Target, a chalcone isomerase domain-containing protein from Chlamydomonadales: MQQQGEPYRCLGAATRSKTIVFVSVKVYSVAAYVEADKAAKELGVRQRGGFFSDDADYTTAILDGAFNKVIALRLVRDVTGEQFAEAINKSLLPRMQLAGDTASLDTFNNYFNSKSLVTGSEVVLLWNHHAGELEVLVTPPVTAPQEYGQAKPEIRISSLALCRGLFELFLGEKPVVPEARTEWIKGAKTLLESENVKRGKL

Starting nanobody, numbered sequentially along the chain: QVQLVESGGGLVQAGGSLRLSCAASGSIANAFFLGWYRQAPGKQRELVAAIFDRGKPNYADSVKGRFTLSRDNAKNTVYLQMNSLKPEDTAVYYCNVLTMLDYWGQGTQVTVSS

The site spans target strands (including R16, K18, I20, V23 and V25 to Y28), loops (V21 and R77 to T80) and a helical stretch from E82 to K90. All complexes here are modeled, and the binding outcomes are predicted from them, not measured. Each mutant is compared with the baseline, the best design up to that point. The starting nanobody has no reliable pose.

L101T in CDR3 increases predicted affinity and becomes the baseline. The model now settles on a pose, with T101 hydrogen bonding to target R16 and resting on A87. A small side chain with both a hydroxyl and a methyl plausibly suits this partly polar spot.

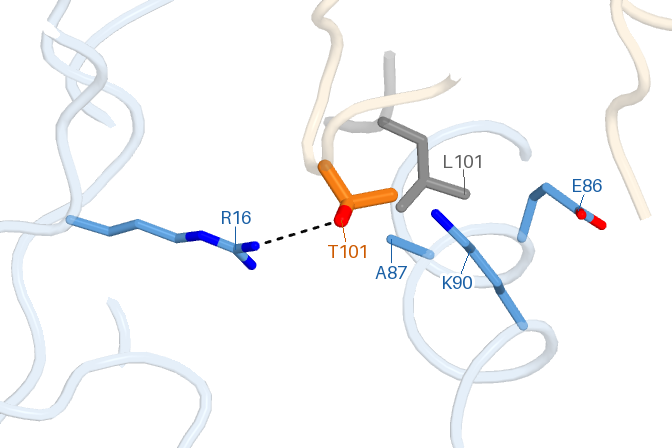
L101T near target R16, E86, A87 and K90, with the old side chain gray, the new one orange and target residues blue. These views use one predicted model apiece and draw its polar contacts as dashes; the discussion ignores those that don't recur across predictions.

F32W+D53Y is predicted to be very damaging, and the pose becomes uncertain. In the baseline, F32 of CDR1 lies against target V25, V27, R77 and V79, while D53 of CDR2 forms a salt bridge with R77. Added bulk or the lost charge could be responsible.

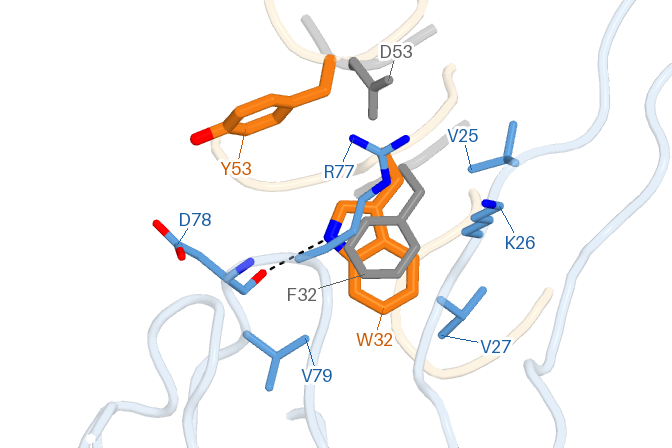
F32W+D53Y beside target V25, V27, R77 and V79.

With N58K, predicted binding is essentially unchanged, so the baseline stays. Neither side chain makes lasting contact with the target from this CDR2 position.

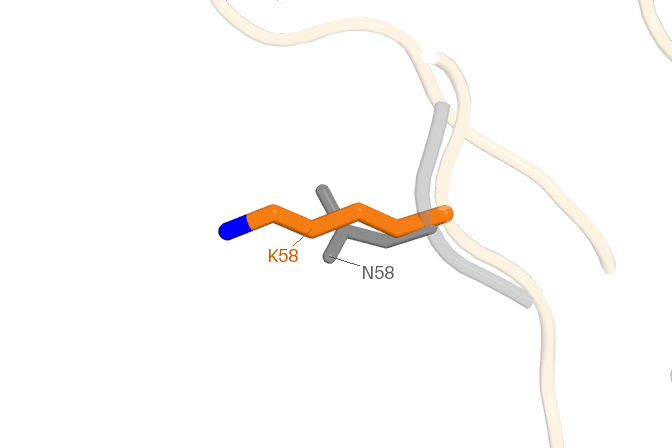
N58K, with no target residue near enough to draw.

N58K+L98Y+T99I improves predicted binding and is carried forward. Y98 keeps the leucine's contacts with target K18 and V27 but not V25, I99 sits on Q83 as the threonine did, and K58 only grazes V23. Binder N30 gains hydrogen bonds to target R77, D78 and Q83, while binder V2 leaves target E86. Since N58K alone was neutral, the CDR3 pair is the likelier cause.

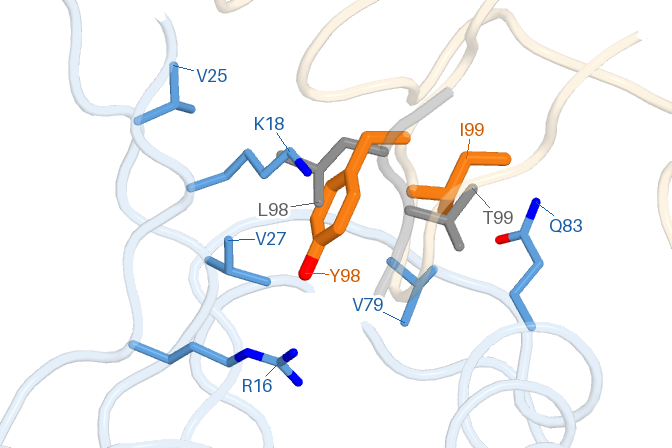
L98Y+T99I among target K18, V25, V27 and Q83.

A31V+F52L+M100G sharply decreases predicted affinity, leaving no dependable pose. M100 had nestled among target Y28, L75, V79, Q83 and F84, and glycine would leave that largely hydrophobic patch uncovered. That is my main suspect, but F52 also covered target I20, V23 and V25, and the A31 backbone bonded to R77.

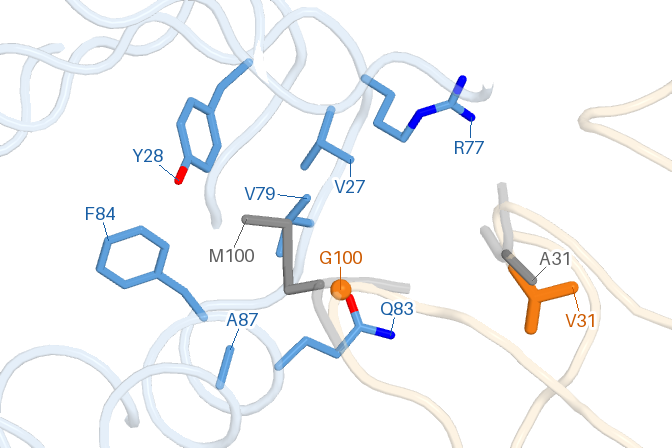
M100G+A31V near target Y28, R77, V79, Q83 and F84.

For N30I+D53E, predicted binding is greatly reduced. E53 preserves the salt bridge to target R77 and the contact with V25. I30 keeps the backbone bond to R77, but its nonpolar side chain cannot replace the asparagine's hydrogen bonds to Q83 and the D78 backbone. This points to position 30, though the longer acid may contribute.

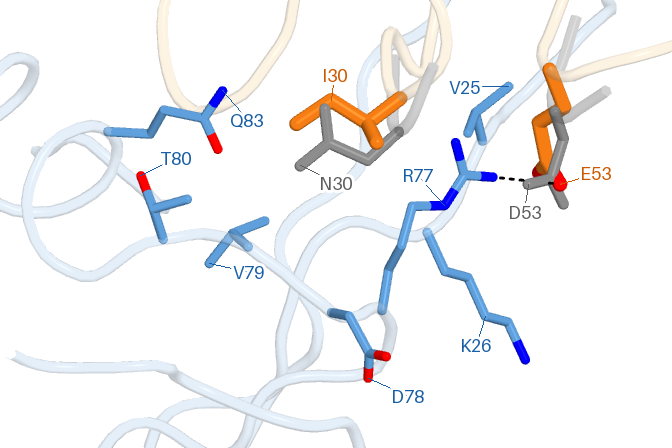
N30I+D53E beside target V25, R77, D78 and Q83.

Y98F+I99T+T101L, which undoes two earlier swaps and removes the tyrosine hydroxyl, is predicted to be highly damaging. Locally little changes: F98 adds target V25, and positions 99 and 101 keep their partners. CDR3 even gains contacts with target R16 and K18. However, binder N30 loses all its hydrogen bonds, suggesting that CDR3 influences how CDR1 sits.

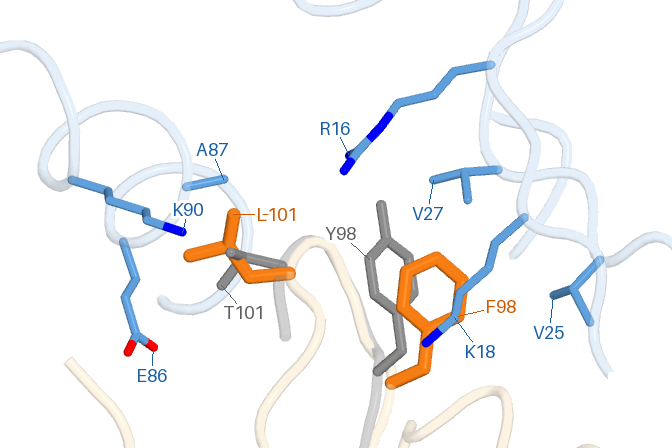
Y98F+T101L near target K18, V25, V27, A87 and K90.

Predicted affinity falls steeply with D53W+I99L+M100Y, and no clear pose emerges. The swaps remove the acid paired with target R77, reshape the side chain on Q83 and replace a flexible methionine with a rigid ring in the patch around F84. Their effects cannot be separated.

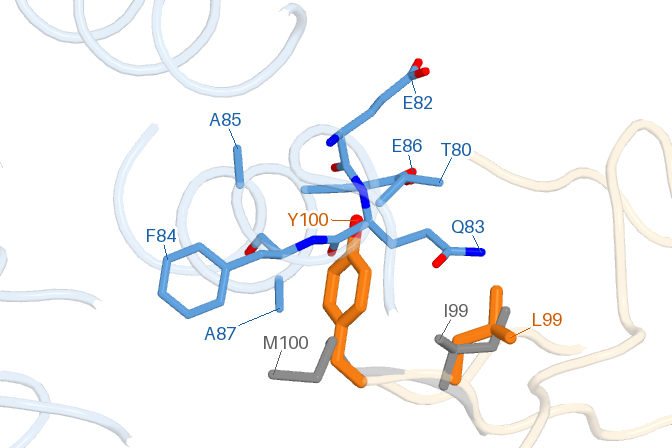
M100Y+I99L laid onto the baseline's pose, near target E82, Q83, F84 and A87.

F32I+L34V is predicted to be advantageous and joins the baseline. I32 retains target V25 and R77, gives up V27 and V76, and reaches K18. Position 34 stays clear of the target. Several contacts disappear elsewhere, including the binder A31 backbone bond to target R77, so the contacts don't readily explain the gain.

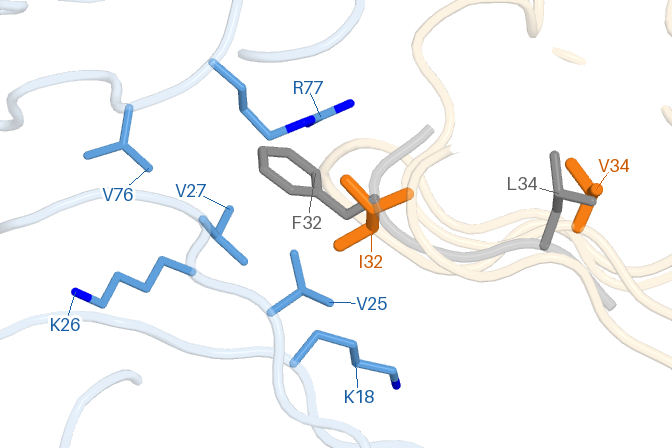
F32I+L34V near target K18, V25, V27, V76 and R77.

F33S+F52I+P57T increases predicted affinity, and all three swaps are kept. S33 only brushes target I20, where the phenylalanine packed, I52 still covers I20 and V23, and T57 makes no steady contact. The binder M100 backbone gains a bond to target R16, while the N30 backbone loses its bond to R77. Smaller side chains may let the nanobody seat differently on the strands.

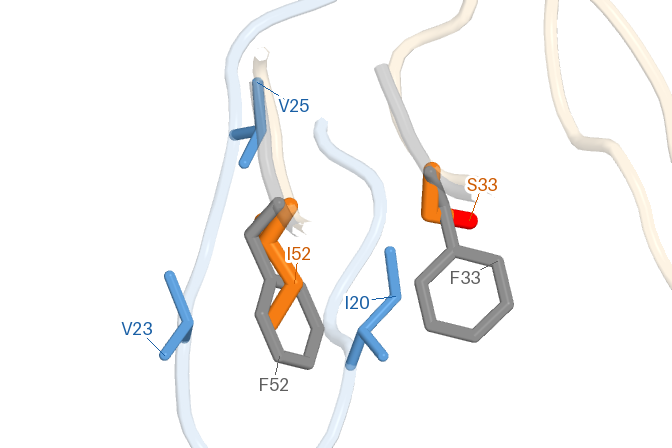
F52I+F33S facing target I20, V23 and V25.

Predicted binding is reduced by S33G+A50Q+Y103F. G33 grazes target I20 as the serine did, while Q50 and F103 make firmer contact with target I20 and E86, respectively. Those pairings mix polar with nonpolar groups, which may offer little, and the binder M100 backbone bond to target R16 is lost.

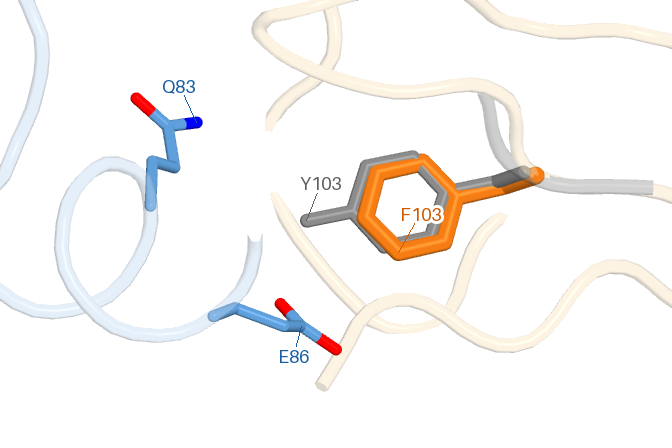
Y103F beside target Q83 and E86.

Y98V alone causes a large decrease in predicted affinity. In this baseline, Y98 hydrogen bonds to target R16 and lies along K18. Valine touches K18 and I20 but cannot make that bond, and binder D102 loses its salt bridge to K18. The tyrosine seems to help organize the contacts with both basic residues.

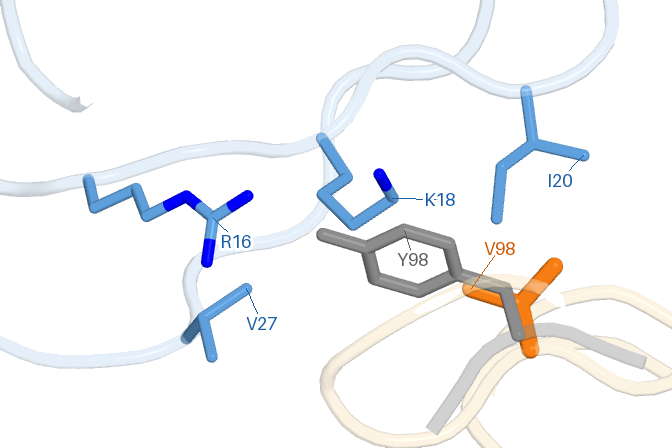
Y98V among target R16, K18, I20 and V27.

D53E+Y98P is predicted to be severely damaging, with no trustworthy pose. Proline removes the ring and hydroxyl that met target K18 and R16, and it constrains the backbone. E53 could still pair with target R77 in an earlier mutant, so I suspect the proline more, without clearing the glutamate.

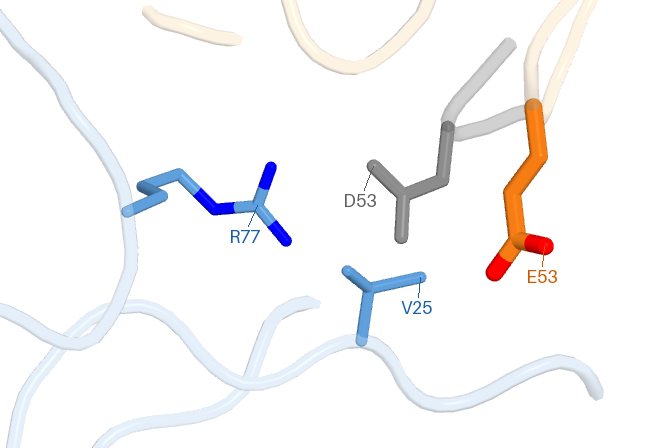
D53E laid onto the baseline's pose, beside target V25 and R77.

With Y103N, predicted affinity decreases. The tyrosine only skims target Q83 and E86, whereas N103 hydrogen bonds to K90, and the binder V2 backbone bonds to E86. Binder M100 loses contact with target Q83, though, so the new bonds may come at the cost of a less favorable CDR3 placement.

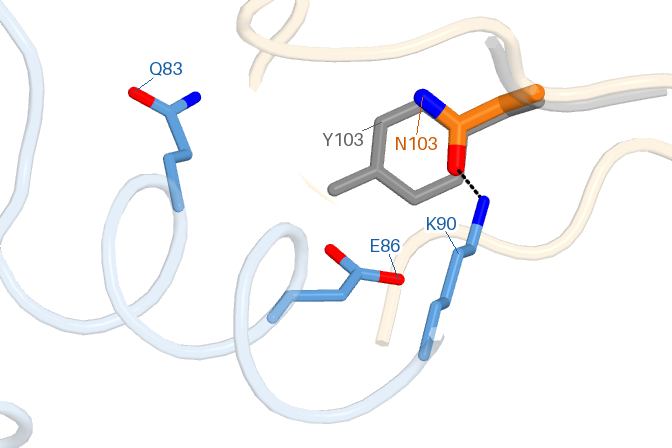
Y103N near target Q83, E86 and K90.

I32M+T101A+D102S strongly reduces predicted binding. M32 adds target V27 to the isoleucine's contacts, but A101 leaves A87, and S102 loses both the salt bridge to K18 and the backbone bond to K90. The backbone bonds from binder Q1 to target E82 and from M100 to R16 also go. A loosened CDR3 is a reasonable explanation.

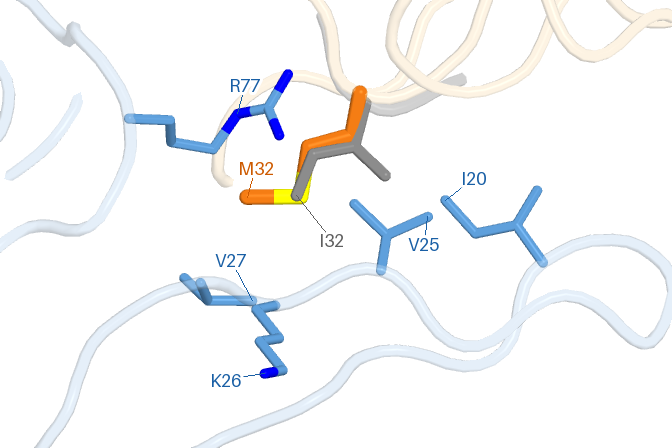
I32M beside target V25, V27 and R77.

Y98Q+T101V+D102Y also lowers predicted affinity by a wide margin. Q98 loses the bond to target R16 and hardly reaches K18, and Y102 gives up the aspartate's bonds to K18 and K90. V101 still rests on A87 and adds K90. The Q1 and M100 backbone bonds vanish again, and new CDR1 backbone bonds to target R77 apparently cannot compensate.

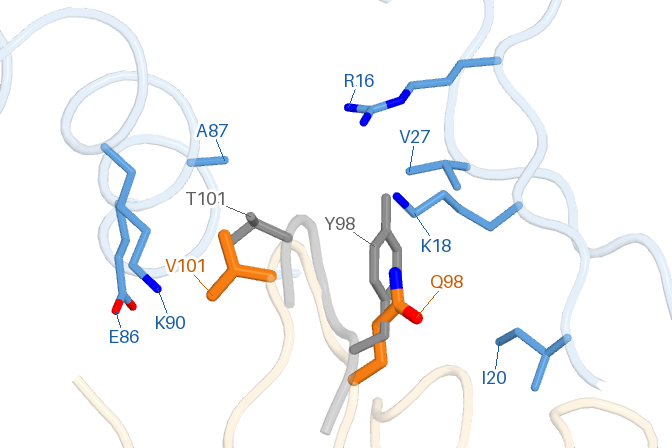
T101V+Y98Q near target R16, K18, A87 and K90.

The best design overall is the baseline reached with F33S+F52I+P57T. Relative to the start it carries F32I+F33S+L34V+F52I+P57T+N58K+L98Y+T99I+T101L's reverse, L101T. Its predicted binding is greatly improved, although the modeled interface is only moderately certain.

Its sequence: QVQLVESGGGLVQAGGSLRLSCAASGSIANAISVGWYRQAPGKQRELVAAIIDRGKTKYADSVKGRFTLSRDNAKNTVYLQMNSLKPEDTAVYYCNVYIMTDYWGQGTQVTVSS

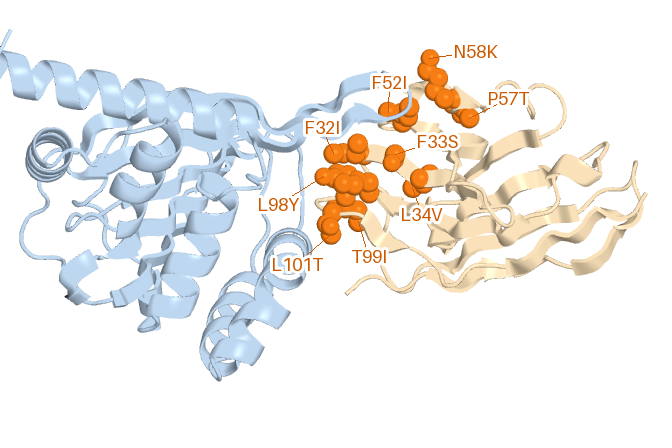
The whole final complex, with the target pale blue, the binder pale orange and side chains that differ from the start as orange spheres.

For this target, the predictions favor a CDR3 that combines hydrophobic packing with polar partners for the basic residues. Binder M100 covers target V27, Y28, V79, Q83 and F84, flanked by I99 on Q83 and a small T101 on A87. Y98 supplies a ring for target K18 and a hydrogen bond to R16, and D102 supplies a negative charge for K18. Around the target's R77 loop, the models favor short polar side chains: N30 for D78 and Q83, and D53 for R77. On the strands, medium hydrophobic residues suffice, with I32 on target V25, I52 on I20 and V23, and framework L47 on V21.

The predictions argue most directly against valine at binder position 98 and asparagine at 103, since each was tested alone. Losing N30 or D102, changing D53, putting glycine or tyrosine at 100 and putting tryptophan at 32 all accompany large predicted losses, but only in combination with other swaps. An added contact is not enough reason to keep a swap, especially when existing ones are lost with it.